# Fitting an antibody to a helix and its neighbouring loop

How does a binder grip a surface on which small nonpolar side chains lie between charged ones? Covering the nonpolar patch displaces water, but any charge covered along with it needs a new partner. That was the problem posed by this site on a helix-turn-helix protein from Actinomycetes. All the structures and binding outcomes described here came from computation rather than measurement.

The target sequence was: MVAPLSRASKTFGERVRAERAVLGASQEELAEGTGLHWTTIGKIERGERNLSLHNIVRIAAGLGVNPGDLVADLSDDDLPERPPTVSGIERLKMLREQQGR

The starting antibody Fv was: VH: QVQLVESGGGVVRPGRSLRLSCAASGFTFSEYIMNWVRQAPGKGLEWVAYILEGENRKYYRDSVKGRFTISRDDSKNTLYLQMNSLRTEDTAVYYCARLTLFTLSPSSDGLSMDVWGLGTTVTVSS VL: DIVMTQSPLSLSVTPGEPASISCRSSQSLLRSDGVNLLDWYLQKPGHSPQLLIYLGSNRFSGVPDRFSGSGSGTEYTLKISRVEAEDVGVYYCMQNTLGTITFGQGTKLEIK

Here is the predicted structure of the unmutated complex.
Amino acid sequence: MVAPLSRASKTFGERVRAERAVLGASQEELAEGTGLHWTTIGKIERGERNLSLHNIVRIAAGLGVNPGDLVADLSDDDLPERPPTVSGIERLKMLREQQGR
Amino acid sequence: QVQLVESGGGVVRPGRSLRLSCAASGFTFSEYIMNWVRQAPGKGLEWVAYILEGENRKYYRDSVKGRFTISRDDSKNTLYLQMNSLRTEDTAVYYCARLTLFTLSPSSDGLSMDVWGLGTTVTVSS
Amino acid sequence: DIVMTQSPLSLSVTPGEPASISCRSSQSLLRSDGVNLLDWYLQKPGHSPQLLIYLGSNRFSGVPDRFSGSGSGTEYTLKISRVEAEDVGVYYCMQNTLGTITFGQGTKLEIK
């Protein structure tokens, strides 16, 4: 059993699957509405894909739902942990504090 | 122990409002589609509404659209049904039910109601 | 709406004998992947409903193997191979497609 890529991918996939299931639609039927292959729909529903924005919008259109409903409330905490680093924006803020802004 | 317990039923006159609650326990409430089904006295089962995970997507039978609002509070493990503009034909026992996604294969699935509450009685009469 | 029609609406069965309940839908419940989107529920006297058969022919956990579901498309059958006293109640078929749920009228099973 392949694990989901992240909590974000798991949550998105579960939402896609729930919307498809209430329609009584198969993965093949959803795939036809999106232009994606049905095996890709299956992987998405299991959280095994990191989707492009275009694919998110196409899936939402195929389901007849707002794409915002599929991604609602996701945050950075739902993504895989990354090594601690100071971002460029954080670095810029540090420089401004040193300059007395 | 998986359990659903409804409350908030009562006797009201037509045109009034009631709010039903369904307290869930023994499972991760936020991961399930939740559902209201009613049964008029001496009659069969009639679906009312369900709400998907995440509180945003809701489906209603036509006869209650615009009058009833299904909602959920996942922090309290509670499902709600706000019933406005009640009519005598809304008289029924109201059941809360969990709508679970059953998987037959990696590509084949469907929704079924595997857990039901005990029901709460709503009577709308003049 | 998809109309679900059950027959018979009532039956009396001698304990130990078989029983058969039919459900007909106004539209096919067979999905393109071969899944029949039809469930069977039992409501025992004084109780809430309980799931018996899901998605055409699959027995729910704890349901005795004397219960079986069959059929496809627009015609479905619930069979009880040997009726027991605990099987008394009202049986409902249910469809869940196109964002709506509808039930059959129910079939009341009694013991002779």
């Amino acid at each position: 059993m392949v694990a989901p890529l992240s909590r974000a991918s798991k949550t998105f996939g579960e939402r896609v699957r729930a919307e498809r299931a209430v329609l009584g639609a198969s993965q093949e039927e959803l795939a036809e509405g999106t232009g994606l292959h049905w095996t890709t729909i299956g992987k998405i529903e299991r959280g095994e894909r990191n989707l492009s924005l275009h694919n998110i919008v196409r899936i939402a259109a195929g389901l007849g739902v707002n794409p915002g409903d599929l991604v609602a409330d996701l945050s950075d905490d739902d993504l895989p942990e990354r090594p601690p680093t100071v971002s460029g924006i954080e670095r810029l803020k540090m420089l401004r504090e040193q300059q007395g802004r | 122990q998986v359990q659903l317990v409804e409350s908030g039923g009562g006797v009201v006159r037509p045109g009034r409002s009631l709010r039903l609650s369904c307290a869930a326990s023994g499972f991760t409430f936020s991961e399930y589609i939740m559902n209201w089904v009613r049964q008029a006295p001496g009659k069969g089962l009639e679906w009312v509404a369900y709400i998907l995970e995440g509180e945003n997507r809701k489906y209603y039978r036509d006869s209650v659209k615009g009058r009833f609002t299904i909602s959920r509070d996942d922090s309290k493990n509670t499902l709600y049904l706000q019933m406005n503009s009640l009519r005598t034909e809304d008289t029924a026992v109201y059941y809360c039910a969990r709508l679970t996604l059953f998987t037959l294969s990696p590509s084949s699935d469907g929704l079924s109601m595997d857990v039901w509450g005990l029901g709460t009685t709503v009577t709308v009469s003049s | 709406d998809i109309v679900m029609t059950q027959s018979p609406l009532s039956l009396s069965v001698t304990p130990g004998e078989p029983a058969s309940i039919s459900c007909r839908s106004s539209q096919s419940l067979l999905r393109s992947d071969g899944v029949n989107l039809l469930d069977w529920y039992l409501q025992k006297p004084g109780h809430s409903p309980q799931l018996l058969i899901y998605l055409g022919s699959n027995r729910f956990s704890g349901v005795p193997d004397r219960f079986s579901g069959s059929g496809s498309g627009t015609e479905y059958t619930l069979k009880i191979s040997r009726v027991e006293a605990e099987d008394v109640g009202v049986y409902y078929c249910m469809q869940n497609t196109l964002g709506t749920i509808t039930f059959g009228q129910g079939t009341k099973l009694e013991i002779k």

Residues were numbered sequentially along each chain, without an antibody numbering scheme. The site centred on a target helix carrying R17, A18, E19, R20, A21, V22 and L23, followed by a loop from G24 to S26. Each round changed the best design so far, the baseline, and was compared with it.

## CDR-H3 and CDR-L3 along the helix

Round 1 made the change heavy-chain L101->F, in CDR-H3, and the design ranked better. Leucine had rested against target R17 alone, whereas phenylalanine also covered A18 and A21. Alanines leave a shallow nonpolar surface on a helix, which plausibly suited a broad, flat ring. Other contacts shifted too: heavy-chain E31 gained a salt bridge to target K10, while heavy-chain L52 and L111 came off target V22. F101 entered the baseline.

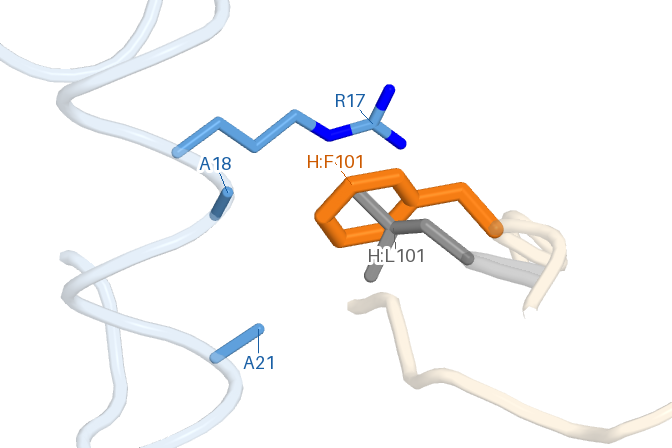
Heavy-chain L101->F is shown with the old side chain in gray, the new one in orange, and target R17, A18 and A21 in blue. Throughout, dashed lines are the polar contacts of just the one model drawn; the discussion ignores those that don't recur across predictions.

In round 2, heavy-chain F101->D and S107->L together were predicted to destabilize the complex severely. F101 had covered target R17, A18 and A21, and heavy-chain S107 had touched target W38. The variant could not be placed reliably, so there were no new contacts to interpret. Putting a charge over the alanines was a likely cost, but the two changes were not separated. Neither was kept.

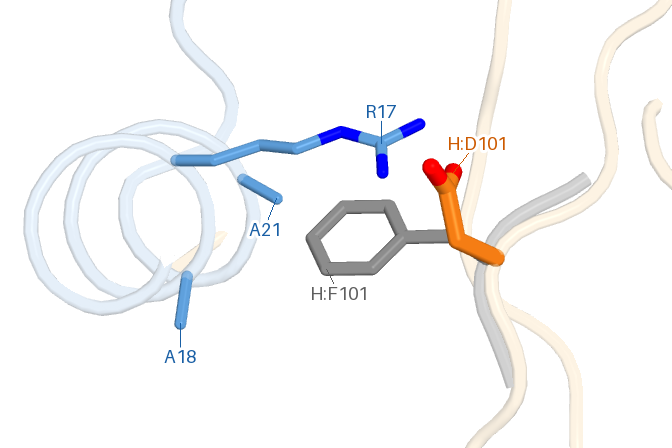
Heavy-chain F101->D is shown by target R17, A18 and A21, with the variant laid onto the earlier design's pose.

Round 3 tried light-chain L98->N, in CDR-L3, and it ranked worse. The leucine's backbone had hydrogen-bonded to the backbones of target V22 and L23, but asparagine only grazed them. Since those bonds involved no side-chain atoms, the change probably acted through the way the loop sat. The baseline held.

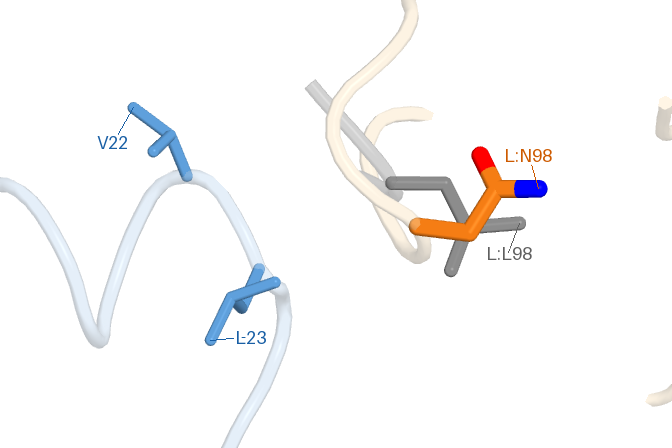
Light-chain L98->N is shown beside target V22 and L23.

## CDR-H2 and the middle of the site

With heavy-chain E53->P and E55->S in round 4, the modelled interface improved. In CDR-H2, E53 had brushed target E14 and A18, and the proline made no lasting contact. E55 had lacked a regular partner, and the serine lightly touched target R15, E19 and D69.

Such faint contacts explained little. Removing two negative charges near target E14, E19 and D69 may have eased repulsion, and proline may have stiffened the loop. Neither change could be credited alone, and both were carried forward.

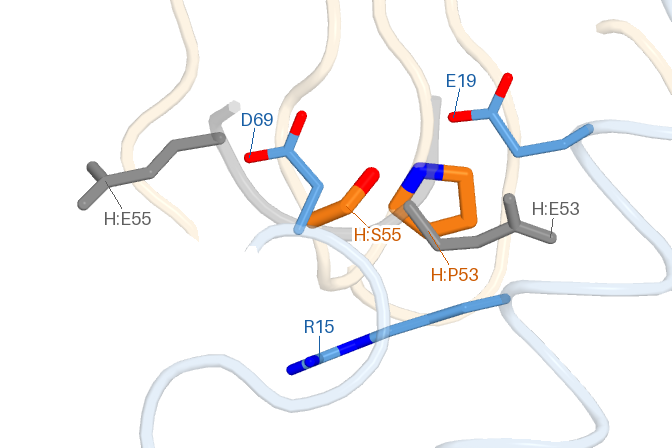
Heavy-chain E55->S and E53->P are shown with target R15, E19 and D69, the old binder laid onto the new pose.

Round 5 combined heavy-chain L111->R with light-chain L98->Y, and the pair ranked far worse. L111, in CDR-H3, had lain against target A21 and V22, while arginine retained only A21. The tyrosine lost the backbone bond to target L23, and heavy-chain Y59 lost its hydrogen bond to target E19. A charge on the nonpolar patch or a bulky ring beside the helix end could each have been responsible. Both were dropped.

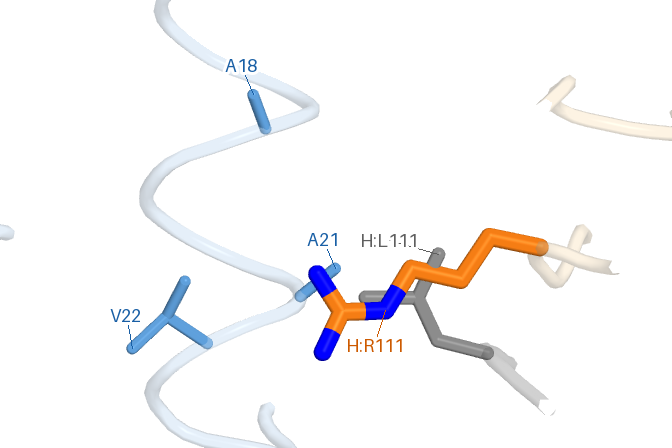
Heavy-chain L111->R is shown against target A18, A21 and V22.

Light-chain L98->Q, in round 6, left the ranking about the same. Glutamine preserved the backbone hydrogen bond that leucine made to target L23, suggesting that this position did not require a nonpolar side chain. Leucine stayed in the baseline.

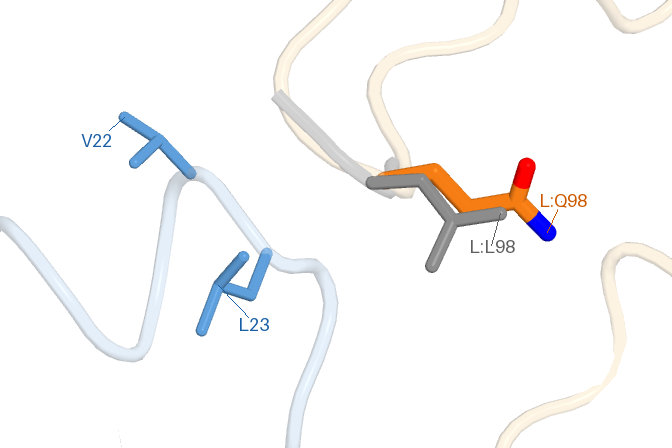
Light-chain L98->Q is shown next to target V22 and L23.

Round 7 introduced heavy-chain G54->L and light-chain T97->F, and the modelled interface deteriorated sharply. Glycine had hardly reached target R15, whereas leucine pressed against T11, E14 and R15. Threonine had skimmed target V22 through G24, and phenylalanine settled on G24. Meanwhile, light-chain S32 lost its hydrogen bond to target S26.

Closer contact, then, did not guarantee a better design. The leucine faced polar residues, and either larger side chain may have strained its loop, though the blame could not be divided. The baseline was unchanged.

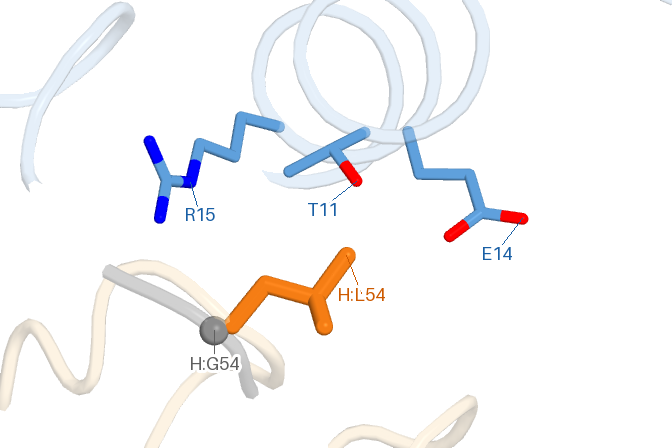
Heavy-chain G54->L is shown with target T11, E14 and R15.

The change in round 8, heavy-chain R57->G, was expected to hurt. This CDR-H2 arginine had formed salt bridges with target E19 and D69 and leaned on V65. Glycine left only a trace of contact with E19. New packing of heavy-chain I33 on target A18 and heavy-chain N56 on target D69 apparently could not replace a positive charge between two acids. R57 was retained.

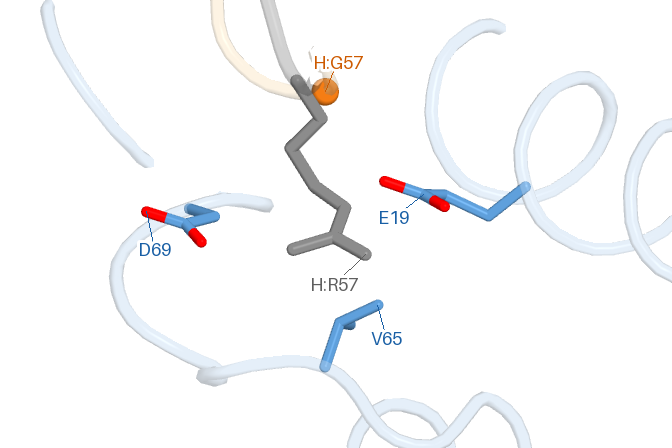
Heavy-chain R57->G is shown near target E19, V65 and D69.

## The helix face under the heavy chain

Round 9 tested heavy-chain F101->E alone, and it ranked far worse. Phenylalanine had been lying on target R17 and A21, and the glutamate variant had no dependable binding arrangement. An acid near an arginine might have looked attractive, but the result suggested that this position served mainly to cover nonpolar surface. F101 remained.

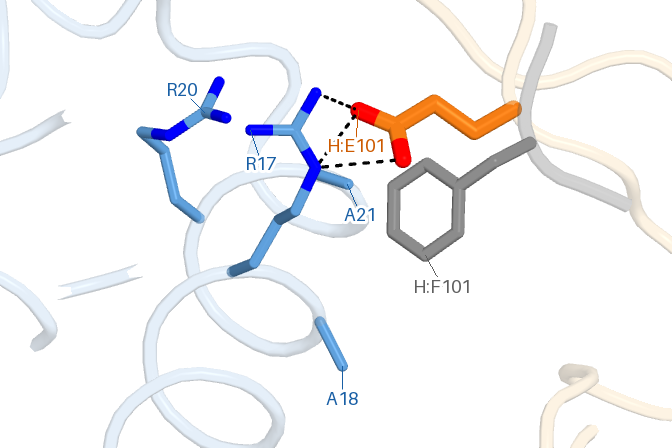
Heavy-chain F101->E is shown with target R17, A18, R20 and A21.

Heavy-chain R57->Y and F101->D, paired in round 10, were predicted to destabilize the complex greatly. They removed both the charge that had bridged target E19 and D69 and the ring that had covered target R17 and A21. No trustworthy placement emerged. The outcome agreed with the earlier losses at these positions without showing each change's share, and the pair was set aside.

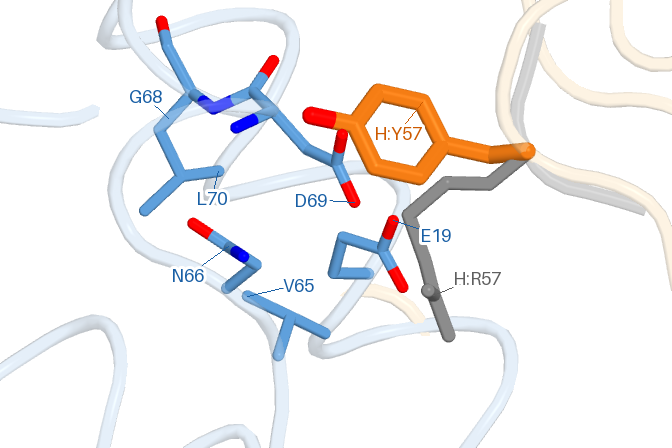
Heavy-chain R57->Y is shown near target E19, V65 and D69, with the variant laid onto the earlier design's pose.

In round 11, heavy-chain L52->H and S107->V ranked worse. Histidine kept the leucine's contacts with target A18 and E19 and added V22, while valine touched target W38 as serine had. However, heavy-chain Y59 and L111 both lost their packing against target V22. The more polar ring may have crowded its neighbours there, although a cost from the valine could not be excluded. Neither change went forward.

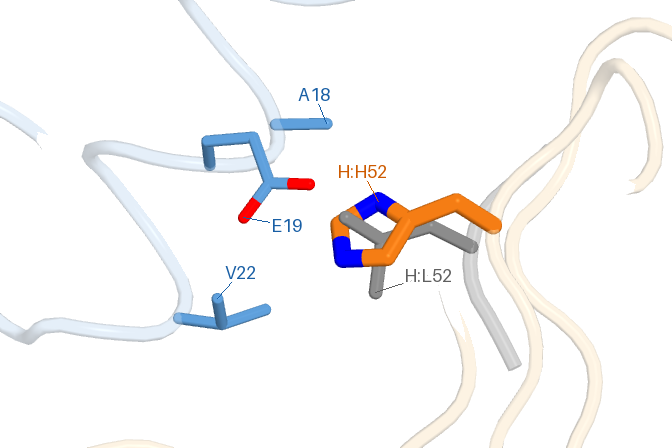
Heavy-chain L52->H is shown against target A18, E19 and V22.

## The helix end and the surrounding loops

Round 12 brought light-chain L98->N together with G99->R, and the combination was predicted to stabilize the complex. Asparagine made backbone hydrogen bonds to target V22 and L23, where the baseline leucine had bonded to L23. Arginine kept the glycine's backbone bond to target V22. It also lay along target V22 and L23, formed a salt bridge with E19 and hydrogen-bonded to the backbone of L63.

Arginine's chemistry seemed to fit, with a hydrocarbon stem for the nonpolar residues and a charged tip for the acid. Because L98->N alone had ranked worse on an earlier baseline, arginine was the likelier source of the gain, but it was never tried by itself. Both changes joined the baseline.

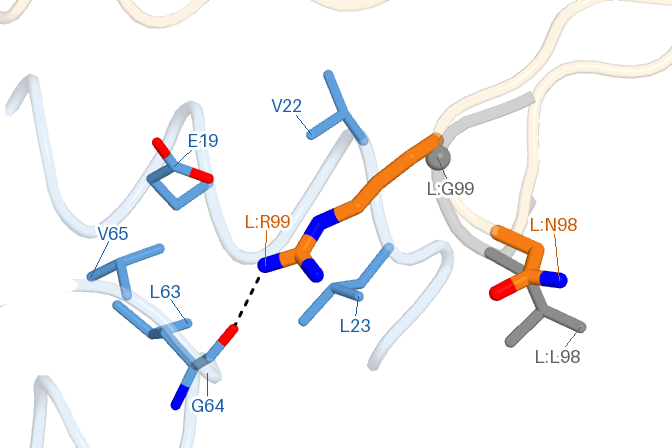
Light-chain G99->R and L98->N are shown with target E19, V22, L23 and L63.

Heavy-chain F101->M, in round 13, was expected neither to help nor to hurt appreciably. Methionine covered target R17 and A21 just as phenylalanine did. Aromaticity therefore seemed less important than a nonpolar side chain able to reach A21, which the original leucine had not done. The baseline kept phenylalanine.

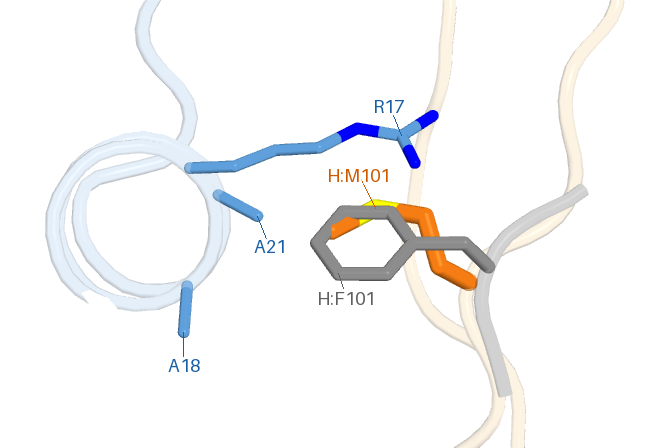
Heavy-chain F101->M is shown beside target R17, A18 and A21.

After light-chain F60->A in round 14, the design ranked about level with the baseline. Neither side chain at this CDR-L2 position made sustained contact with the target, which probably explained why losing a whole ring mattered so little. The change was not adopted.

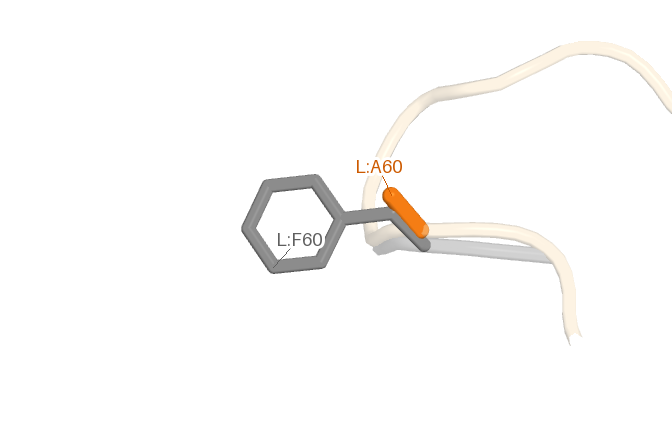
Light-chain F60->A is shown with no target residue close enough to draw.

Round 15 made the change heavy-chain P106->N, and the modelled interface was about as good as before. This CDR-H3 proline had just grazed target R46, and asparagine found no consistent partner. Heavy-chain S107 also slipped off target W38, suggesting that this outer contact contributed little. Proline stayed.

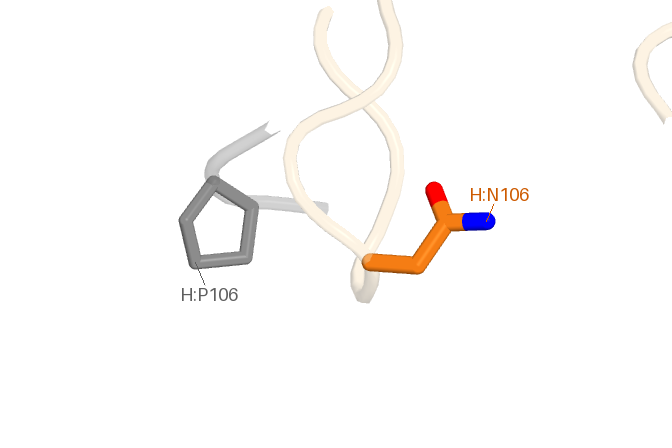
Heavy-chain P106->N is shown with the old binder laid onto the new pose and no target residue near enough to draw.

With light-chain R31->Q in round 16, the design ranked worse. This CDR-L1 arginine had rested on target A25 and S26, close to the like charge of target R20. Glutamine removed that pairing, hydrogen-bonded to the backbones of target G24 and A25, and touched G24 and S26.

Those contacts looked favorable and did not readily explain the result. Light-chain D33 did come away from target S26, and the arginine may have helped organize its own loop. R31 was kept.

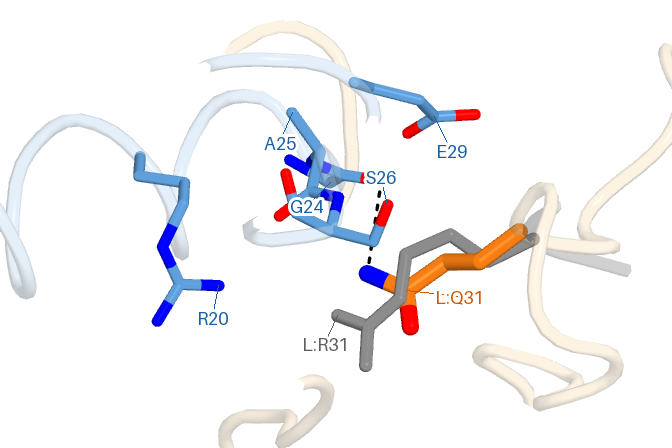
Light-chain R31->Q is shown with target R20, G24, A25, S26 and E29.

In round 17, light-chain N96->L was expected to help. The CDR-L3 asparagine had scarcely met target V22, whereas leucine packed against it. Replacing a polar amide with a similarly sized hydrocarbon plausibly gave the valine a more compatible neighbour, even though light-chain T97 lost a hydrogen bond to the backbone of target L23. L96 entered the baseline.

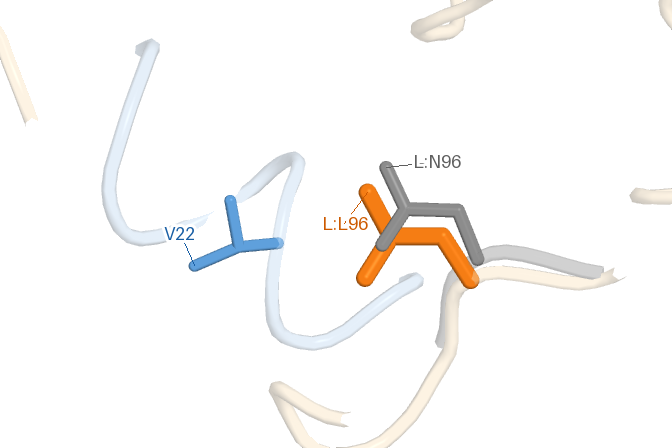
Light-chain N96->L is shown against target V22.

## The interface as a whole

The best design came from round 17. It carried heavy-chain E53->P, E55->S and L101->F, with light-chain N96->L, L98->N and G99->R. It ranked far better than the start, and its interface was predicted with confidence.

Its sequence was: VH: QVQLVESGGGVVRPGRSLRLSCAASGFTFSEYIMNWVRQAPGKGLEWVAYILPGSNRKYYRDSVKGRFTISRDDSKNTLYLQMNSLRTEDTAVYYCARLTFFTLSPSSDGLSMDVWGLGTTVTVSS VL: DIVMTQSPLSLSVTPGEPASISCRSSQSLLRSDGVNLLDWYLQKPGHSPQLLIYLGSNRFSGVPDRFSGSGSGTEYTLKISRVEAEDVGVYYCMQLTNRTITFGQGTKLEIK

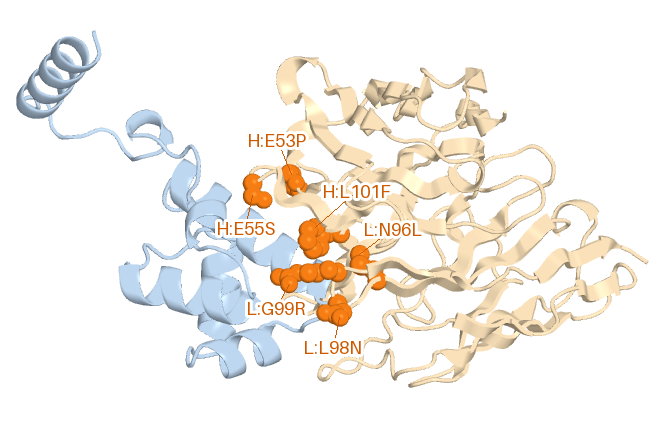
The whole final complex is shown with the target in pale blue, the binder in pale orange, and side chains that differ from the start as orange spheres.

So what did this target want from a binder? At the centre, the predictions favored nonpolar cover for target A18, A21 and V22. That meant phenylalanine or methionine at heavy-chain 101 and leucine at light-chain 96, alongside heavy-chain Y50, L52 and L111.

Around that patch, the favored design supplied partners for the charges. Heavy-chain R57 met target E19 and D69, light-chain R99 also met E19, and heavy-chain D109, which was never varied, met target R17 and R20. Light-chain positions 98 and 99 held the end of the target helix through backbone hydrogen bonds, and arginine was preferred to glutamine at light-chain 31, beside the target loop.

Among single changes, the predictions argued most strongly against an acid at heavy-chain 101, and also against stripping away heavy-chain R57. On the less direct evidence of paired changes, they disfavored acids at heavy-chain 53 and 55, histidine at heavy-chain 52, a positive charge at heavy-chain 111, and extra bulk at heavy-chain 54 or light-chain 97 and 98.